Side-chain swaps in a nanobody against a bacterial Nudix hydrolase

This site asks a binder to satisfy a crowd of carboxylates, with a few basic residues among them, while also covering neighbouring aromatic and aliphatic groups. Any charge brought into such an interface gives up water and needs a partner in return. The target is a Nudix hydrolase domain-containing protein from Pseudomonadota, and the binder is a 118-residue nanobody.

Target sequence: MSVDKACPVVLRRREILEILAFEHPLAGLQLVKGSVEPGEPTDVAAARELFEEAGIQGTAVRALGTWRAPATGHLWAFHECHVAQPLPETWVHHAEDDGGHEFRFFWHPLMSEPGAAWHQLFKDALGFIRLSLATPD

Starting nanobody: EVQLVESGGGLVQPGGSLRLSCTASGMISRIVRMGWYRQAPGNQRELAATILSGGSTNYADSVKGRFTISRDKNTVYLQMNSLKPEDTAVYYCHLKRRVDYIDKASYWGQGTQVTVSS

The predicted pose of the binder on its target:
């Protein structure tokens, strides 16, 4: 079974558990994700994508399972990632592409239903993450 | 769509050097990274080196200190020094670009053979 995408799940606890997300200026709210490369373990891919898309260095510490995205048929592996440095309430990261897009990072209360500003693919991904974290091992 | 043209492979003695190059053409906007993967007979394709559009580089442990990746616009280079027989492989140019607001796509060259033997 070949995993297509890795999704780093960065969590923090304030009053409630929150997940790191970002706003794409043209596509709305999303989670970090990206393709698993040939020969690359999925936990390594998750950490790599976190650095490429958010500019932060993290370590995958727990596999949260795999999910087949209904819209694309791609198989995603989810990994909880820990970041040693404190992260701000919000920041802008210039995506390392030649187009120069700015991704605005923020924290989403994990158990809140995602509103219409979220891209549907990531509403579905959030649903899986919530289920995975609620399910006893 | 995106075409990747590789050059610079060949036969070289151990301890020698080669420089690979790869030029991208076509729909090459919004490049996230370029790089080189390699595949030896009987092995899986593996990362050798990557360079992000912002200039950050990453190397497989097996090539650190011997290989140097660099990029000039749409061309990526791999300088390979102190070559060893274990470096023998087909080297594939790789490009990842954003294709829409949520997805990135990968493109691969045809590969260029590097052979290190006495």
């Amino acid at each position: 079974m070949s995993v297509d995408k890795a999704c780093p799940v960065v969590l923090r606890r304030r009053e409630i558990l929150e997940i790191l997300a970002f706003e794409h200026p043209l596509a709305g709210l999303q989670l970090v994700k990206g393709s698993v490369e040939p020969g690359e373990p999925t936990d390594v891919a998750a950490a790599r994508e976190l650095f490429e898309e958010a500019g932060i260095q993290g370590t995958a510490v727990r596999a949260l399972g795999t999910w087949r995205a209904p819209a694309t048929g791609h198989l995603w592996a989810f990994h909880e990632c820990h970041v040693a440095q404190p992260l701000p309430e919000t920041w802008v990261h210039h995506a390392e592409d030649d187009g120069g897009h700015e991704f605005r990072f923020f924290w989403h209360p994990l158990m809140s239903e995602p509103g219409a500003a979220w891209h549907q693919l990531f509403k579905d991904a959030l649903g899986f993450i919530r289920l995975s974290l609620a399910t006893p091992d | 769509e995106v075409q990747l043209v590789e050059s610079g492979g060949g036969l070289v003695q151990p301890g020698g050097s080669l420089r690979l190059s790869c030029t991208a053409s076509g729909m090459i906007s919004r490049i996230v990274r370029m790089g080189w993967y390699r595949q030896a007979p009987g092995n899986q394709r593996e990362l050798a080196a990557t360079i992000l559009s912002g200039g950050s580089t990453n190397y497989a442990d097996s090539v650190k200190g011997r290989f140097t990746i660099s990029r000039d616009k749409n061309t990526v280079y791999l300088q390979m020094n102190s070559l060893k027989p274990e470096d023998t492989a087909v080297y594939y140019c790789h490009l990842k670009r954003r294709v829409d607001y949520i997805d990135k796509a990968s493109y691969w060259g045809q590969g260029t053979q590097v052979t290190v033997s006495s």

All structures and binding changes here are computed from modelled interfaces, not measured. Numbering runs sequentially along each chain, without an antibody scheme. Each variant is compared with the parent, the best design so far, and its swaps are kept only if it becomes the new parent.

1. Following I102Y, the complex is predicted to be far less stable. Binder I102, in CDR3, lies against target Q30, H119 and F122, and its backbone hydrogen-bonds to target K33. The tyrosine variant has no reliable placement, so I can only infer that the ring is too bulky for this space.

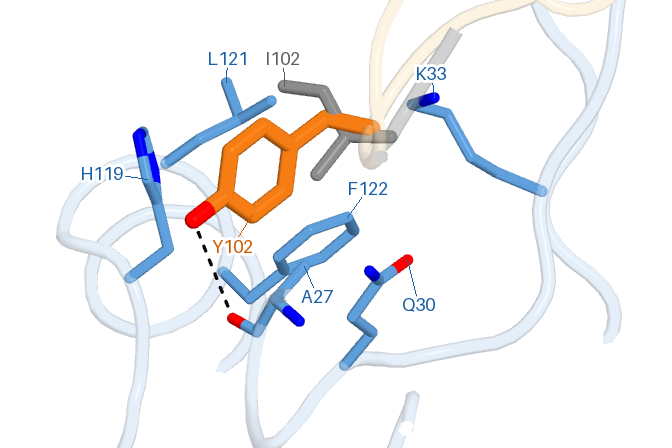
I102Y beside target Q30, K33, H119 and F122, with the old side chain gray, the new one orange and target residues blue. Here and below, any dashes link polar atoms that lie close in one sampled model; the text counts only contacts that most of the models share.

2. With Y101W in place, the binder is expected to match the parent, which is retained. Both aromatics at this CDR3 position rest on target H24, L26 and A27, with a backbone hydrogen bond to target Q30. The larger indole finds no additional partner.

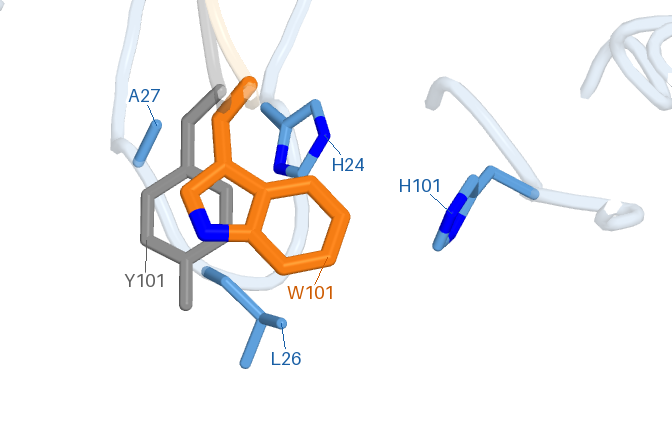
Y101W beside target H24, L26 and A27.

3. If G54V and I102L are introduced together, predicted binding weakens. Binder G54, in CDR2, only grazes target E96, while I102 sits against target Q30, H119 and F122. The model cannot place this variant with confidence, and the pair alone does not tell us which swap is responsible.

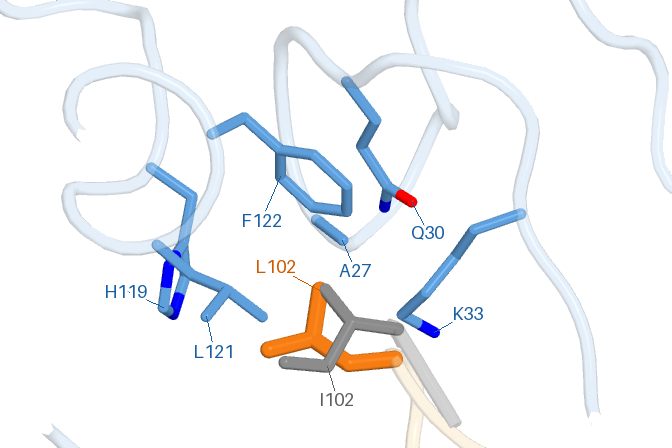
I102L beside target Q30, H119 and F122.

4. Following R30L, the modelled complex is less stable, and its geometry is uncertain. Binder R30, in CDR1, merely brushes target D97, D98, G99 and H101. Charge acts beyond direct contact, however, so leucine may forfeit an attraction to this acidic loop.

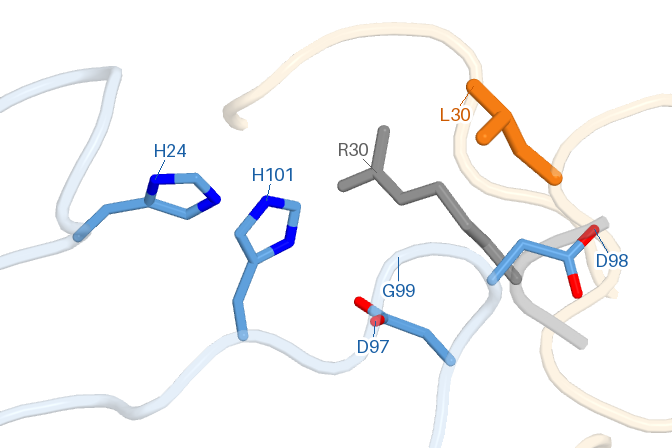
R30L beside target D97, D98, G99 and H101.

5. With I102L alone, the binder is predicted to perform about as well as the parent, which stays. Leucine keeps the backbone bond to target K33 and the packing on target H119 and F122. Its contact with target Q30 goes, while binder K104 gains a salt bridge to target E52. This points to G54V, alone or in combination, as the liability in variant 3.

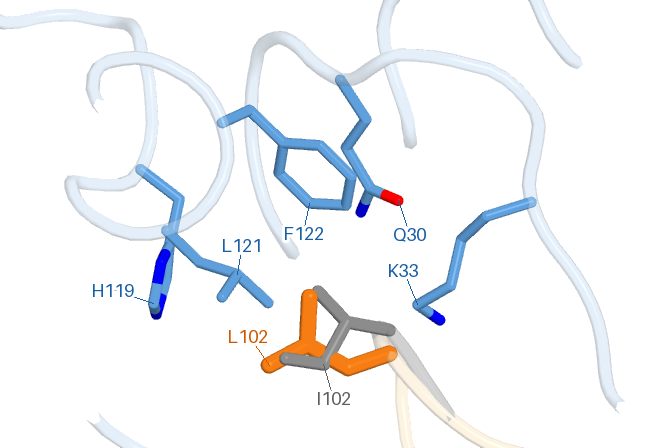
I102L beside target Q30, K33, H119 and F122.

6. If I102R is introduced, binding is expected to weaken sharply. No dependable pose emerges. Arginine probably brings too much length, and an unpartnered charge, to the spot that isoleucine fills beside target H119 and F122, close to the positive target K33.

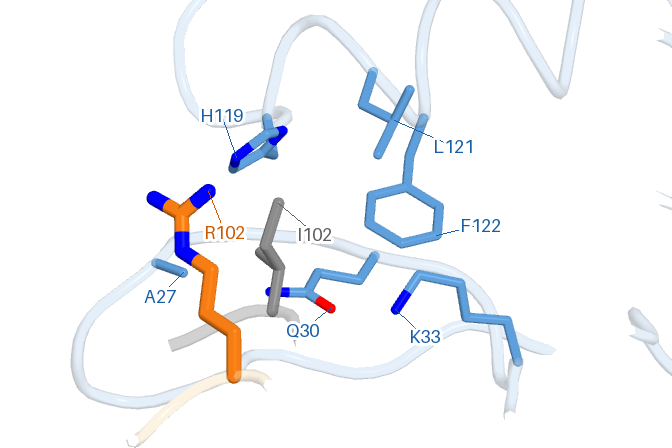
I102R beside target K33, H119 and F122.

7. Following Y101P, the complex is predicted to be more stable, and this variant becomes the parent. Proline keeps tyrosine's contacts with target H24, L26 and A27 and the backbone bond to target Q30, while binder R71 loses its salt bridge to target D98. The contacts do not explain the gain. Proline restricts the backbone, so it may hold CDR3 nearer its bound shape.

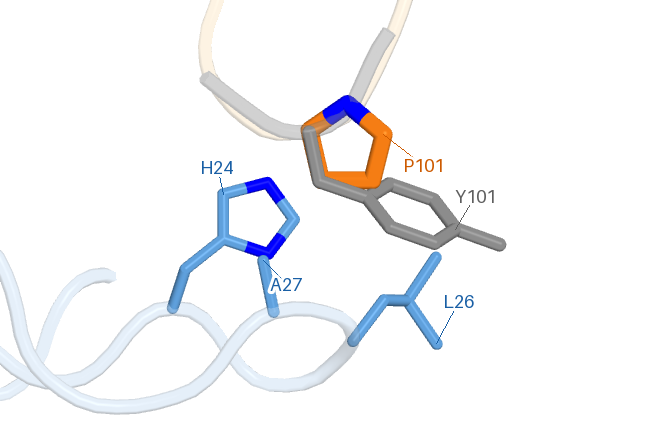
Y101P beside target H24, L26 and A27.

8. With P101R in place, the binder falls far below the parent in predicted binding. Arginine preserves the same packing and backbone bond, and even adds a hydrogen bond to the backbone of target L26, so the contacts alone give no reason. Tyrosine, tryptophan and proline are all uncharged rings, and I suspect a flexible cation is costly on this largely nonpolar patch.

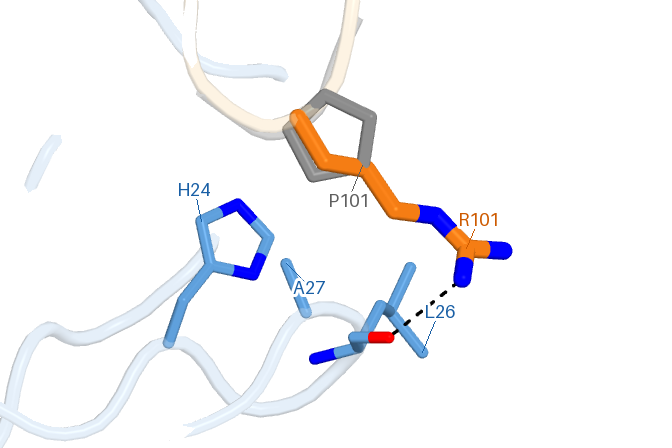
P101R beside target H24, L26 and A27.

9. If R98V is introduced, computed binding becomes much weaker. Binder R98, in CDR3, forms salt bridges with target E53 and D97 and leans on target F103. Valine has neither the charge nor the reach to do the same, which plausibly explains why no convincing complex is found.

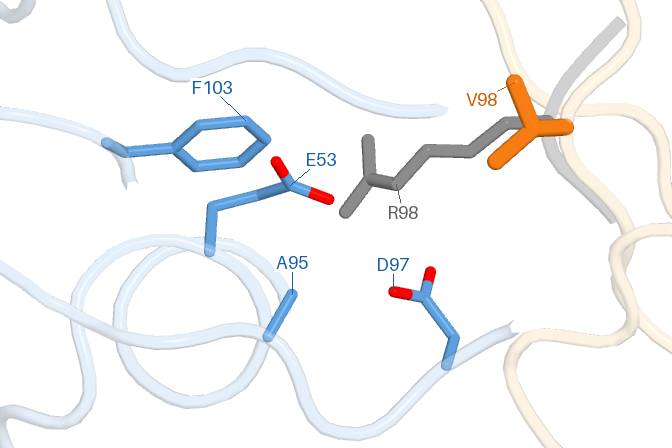
R98V beside target E53, D97 and F103.

10. Following L52K, predicted stability drops steeply, and the binding mode is left unresolved. Binder L52, in CDR2, packs against target F51 and E52. Lysine might seem a natural partner for that glutamate, but the position apparently needs a nonpolar surface more than another charge.

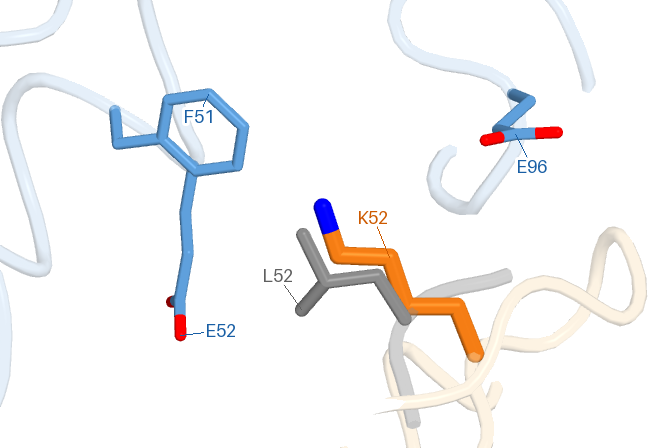
L52K beside target F51 and E52.

11. With R98G in place, the binder is expected to do far worse than the parent, with no trustworthy pose. Glycine removes the side chain that links target E53 and D97 and covers target F103. Since valine also fares badly, the loss of arginine seems a likelier cause than glycine's flexibility.

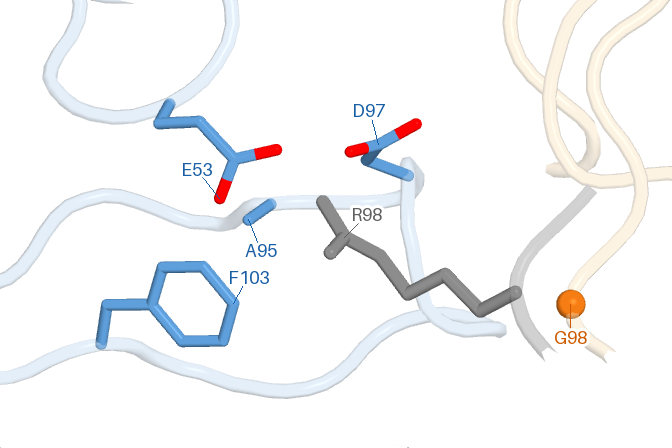
R98G beside target E53, D97 and F103.

12. If I102F is introduced, modelled binding weakens greatly, and the nanobody's placement is again uncertain. Phenylalanine lacks tyrosine's hydroxyl yet fares similarly. The space by target Q30, H119 and F122 therefore seems to select for shape as well as hydrophobicity, accepting isoleucine or leucine but neither ring.

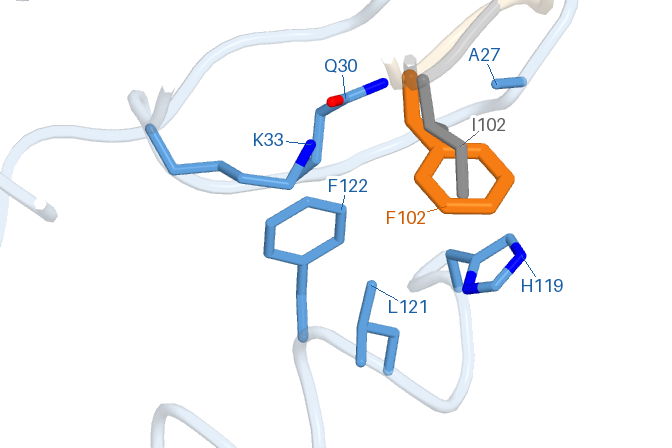
I102F beside target Q30, H119 and F122.

13. Following R33K and D103E, the complex is predicted to be more stable, and both swaps pass into the new parent. In CDR1, lysine keeps arginine's salt bridges to target E37 and E52 and remains near the like-charged target R48, but its packing moves from target E37 to E52. In CDR3, the longer glutamate pairs with target K5, whereas aspartate pairs with target K33. Binder I102 also loses contact with target Q30. Neither swap can be credited separately.

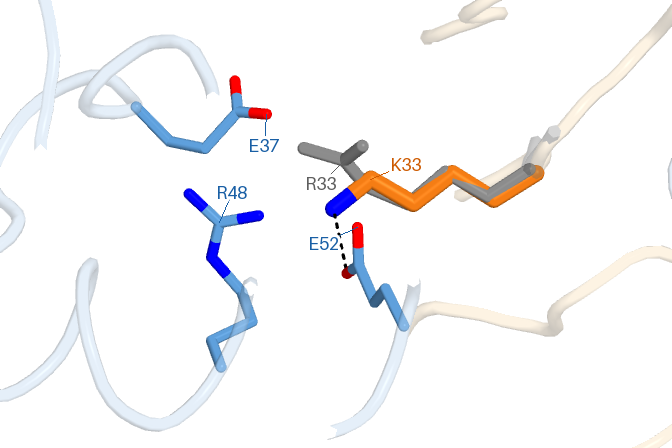
R33K beside target E37, R48 and E52.

14. With R30S and I31N together, the binder is predicted to underperform the parent by a wide margin. In this parent, binder R30 forms a salt bridge with target D97 and a hydrogen bond with target H101, while binder I31 bonds backbone to backbone with target D98. The variant cannot be positioned reliably. Lost charge, a disturbed CDR1 conformation or both could be responsible.

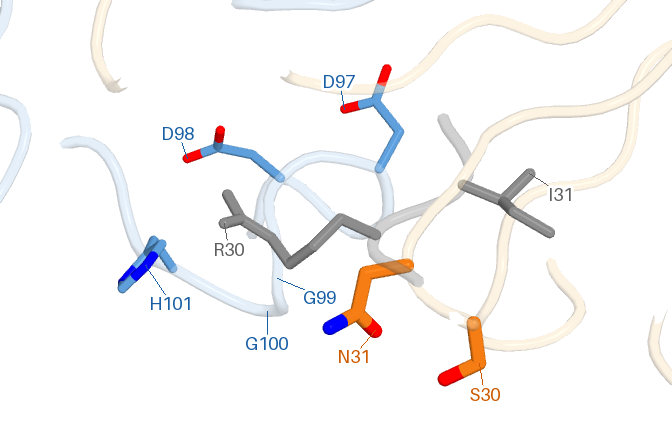
R30S and I31N beside target D97, D98 and H101.

15. If R30L and R98F are introduced, binding is expected to weaken substantially. The nanobody shifts, and both new side chains settle on target H24 and F103. Binder L30 also touches target H101 and makes a backbone bond to target D97. The arginines' salt bridges to target D97 and E53 disappear, as does the one from binder K33 to target E37. New contacts with target F51 and E52 and the extra nonpolar packing apparently cannot compensate, though the two swaps' shares are unknown.

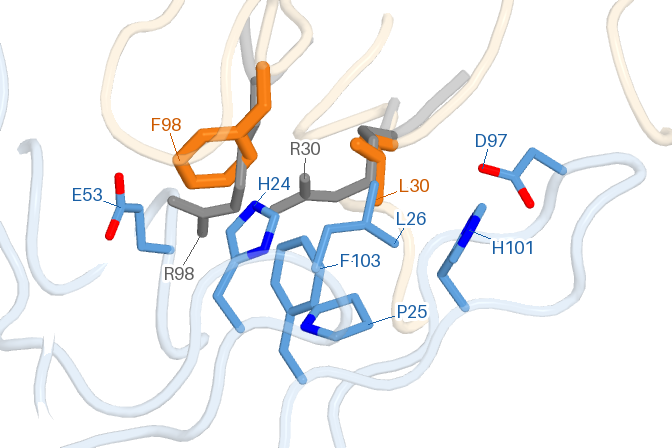
R30L and R98F beside target H24, E53, D97, H101 and F103, with the old binder laid onto the new pose.

16. Following K33N, the modelled complex is more stable, and this variant becomes the parent. Asparagine gives up the salt bridges to target E37 and E52 but still packs on target E52 and hydrogen-bonds to it. Being neutral, it also removes a positive charge near target R48, which may account for the gain. The surroundings adjust too: binder R30 and I31 gain contacts with target E96 and D97 respectively, while binder R98 loses its bridge to target D97, and binder Y37 and P101 each lose a contact.

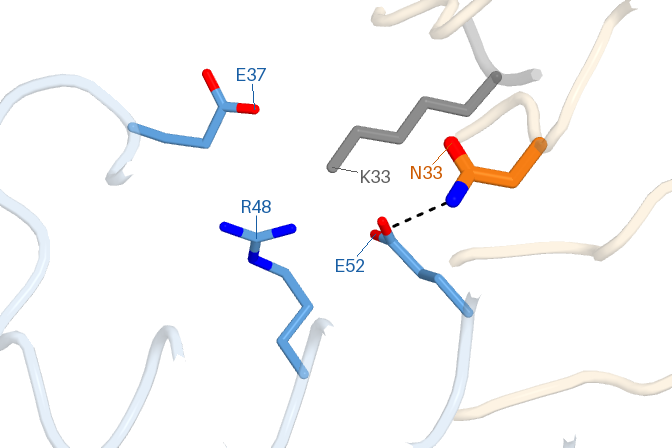
K33N beside target E37, R48 and E52.

The best design overall is variant 16, which differs from the start by R33N, Y101P and D103E. Its interface is modelled with confidence, and its predicted binding is far better than that of the starting nanobody.

Final nanobody: EVQLVESGGGLVQPGGSLRLSCTASGMISRIVNMGWYRQAPGNQRELAATILSGGSTNYADSVKGRFTISRDKNTVYLQMNSLKPEDTAVYYCHLKRRVDPIEKASYWGQGTQVTVSS

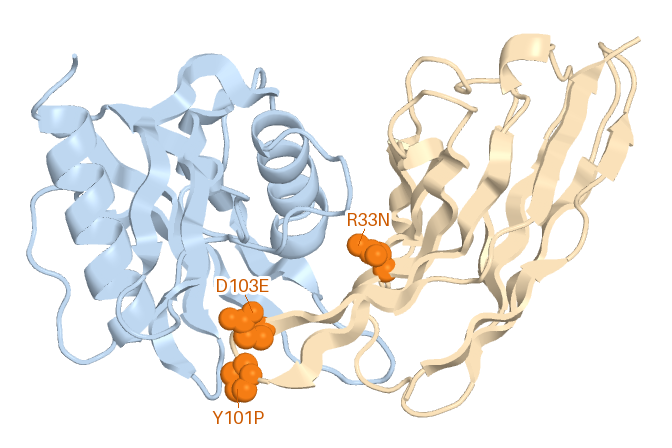
The whole final complex, with the target pale blue, the binder pale orange and the side chains that differ from the start as orange spheres.

For this target, the predictions favor positive charge placed selectively. Arginine suits binder 98, which in the final model bridges target E53 and E96 and covers target F103, and binder 30, which pairs with target E96. Binder K96 and K104 between them engage target E37, E49, E52 and E53, although neither is varied here. At binder 33, near target R48, a neutral hydrogen-bonding amide is preferred to lysine. Glutamate at binder 103 ends up paired with target K5 and K33, but its own contribution is not isolated.

The nonpolar contacts are favored with leucine at binder 52 against target F51, proline at 101 against target H24 and A27, and isoleucine or leucine at 102 against target H119. The predictions argue against cations at those three positions, aromatic rings at 102, removing either arginine at 30 or 98, and probably valine at 54.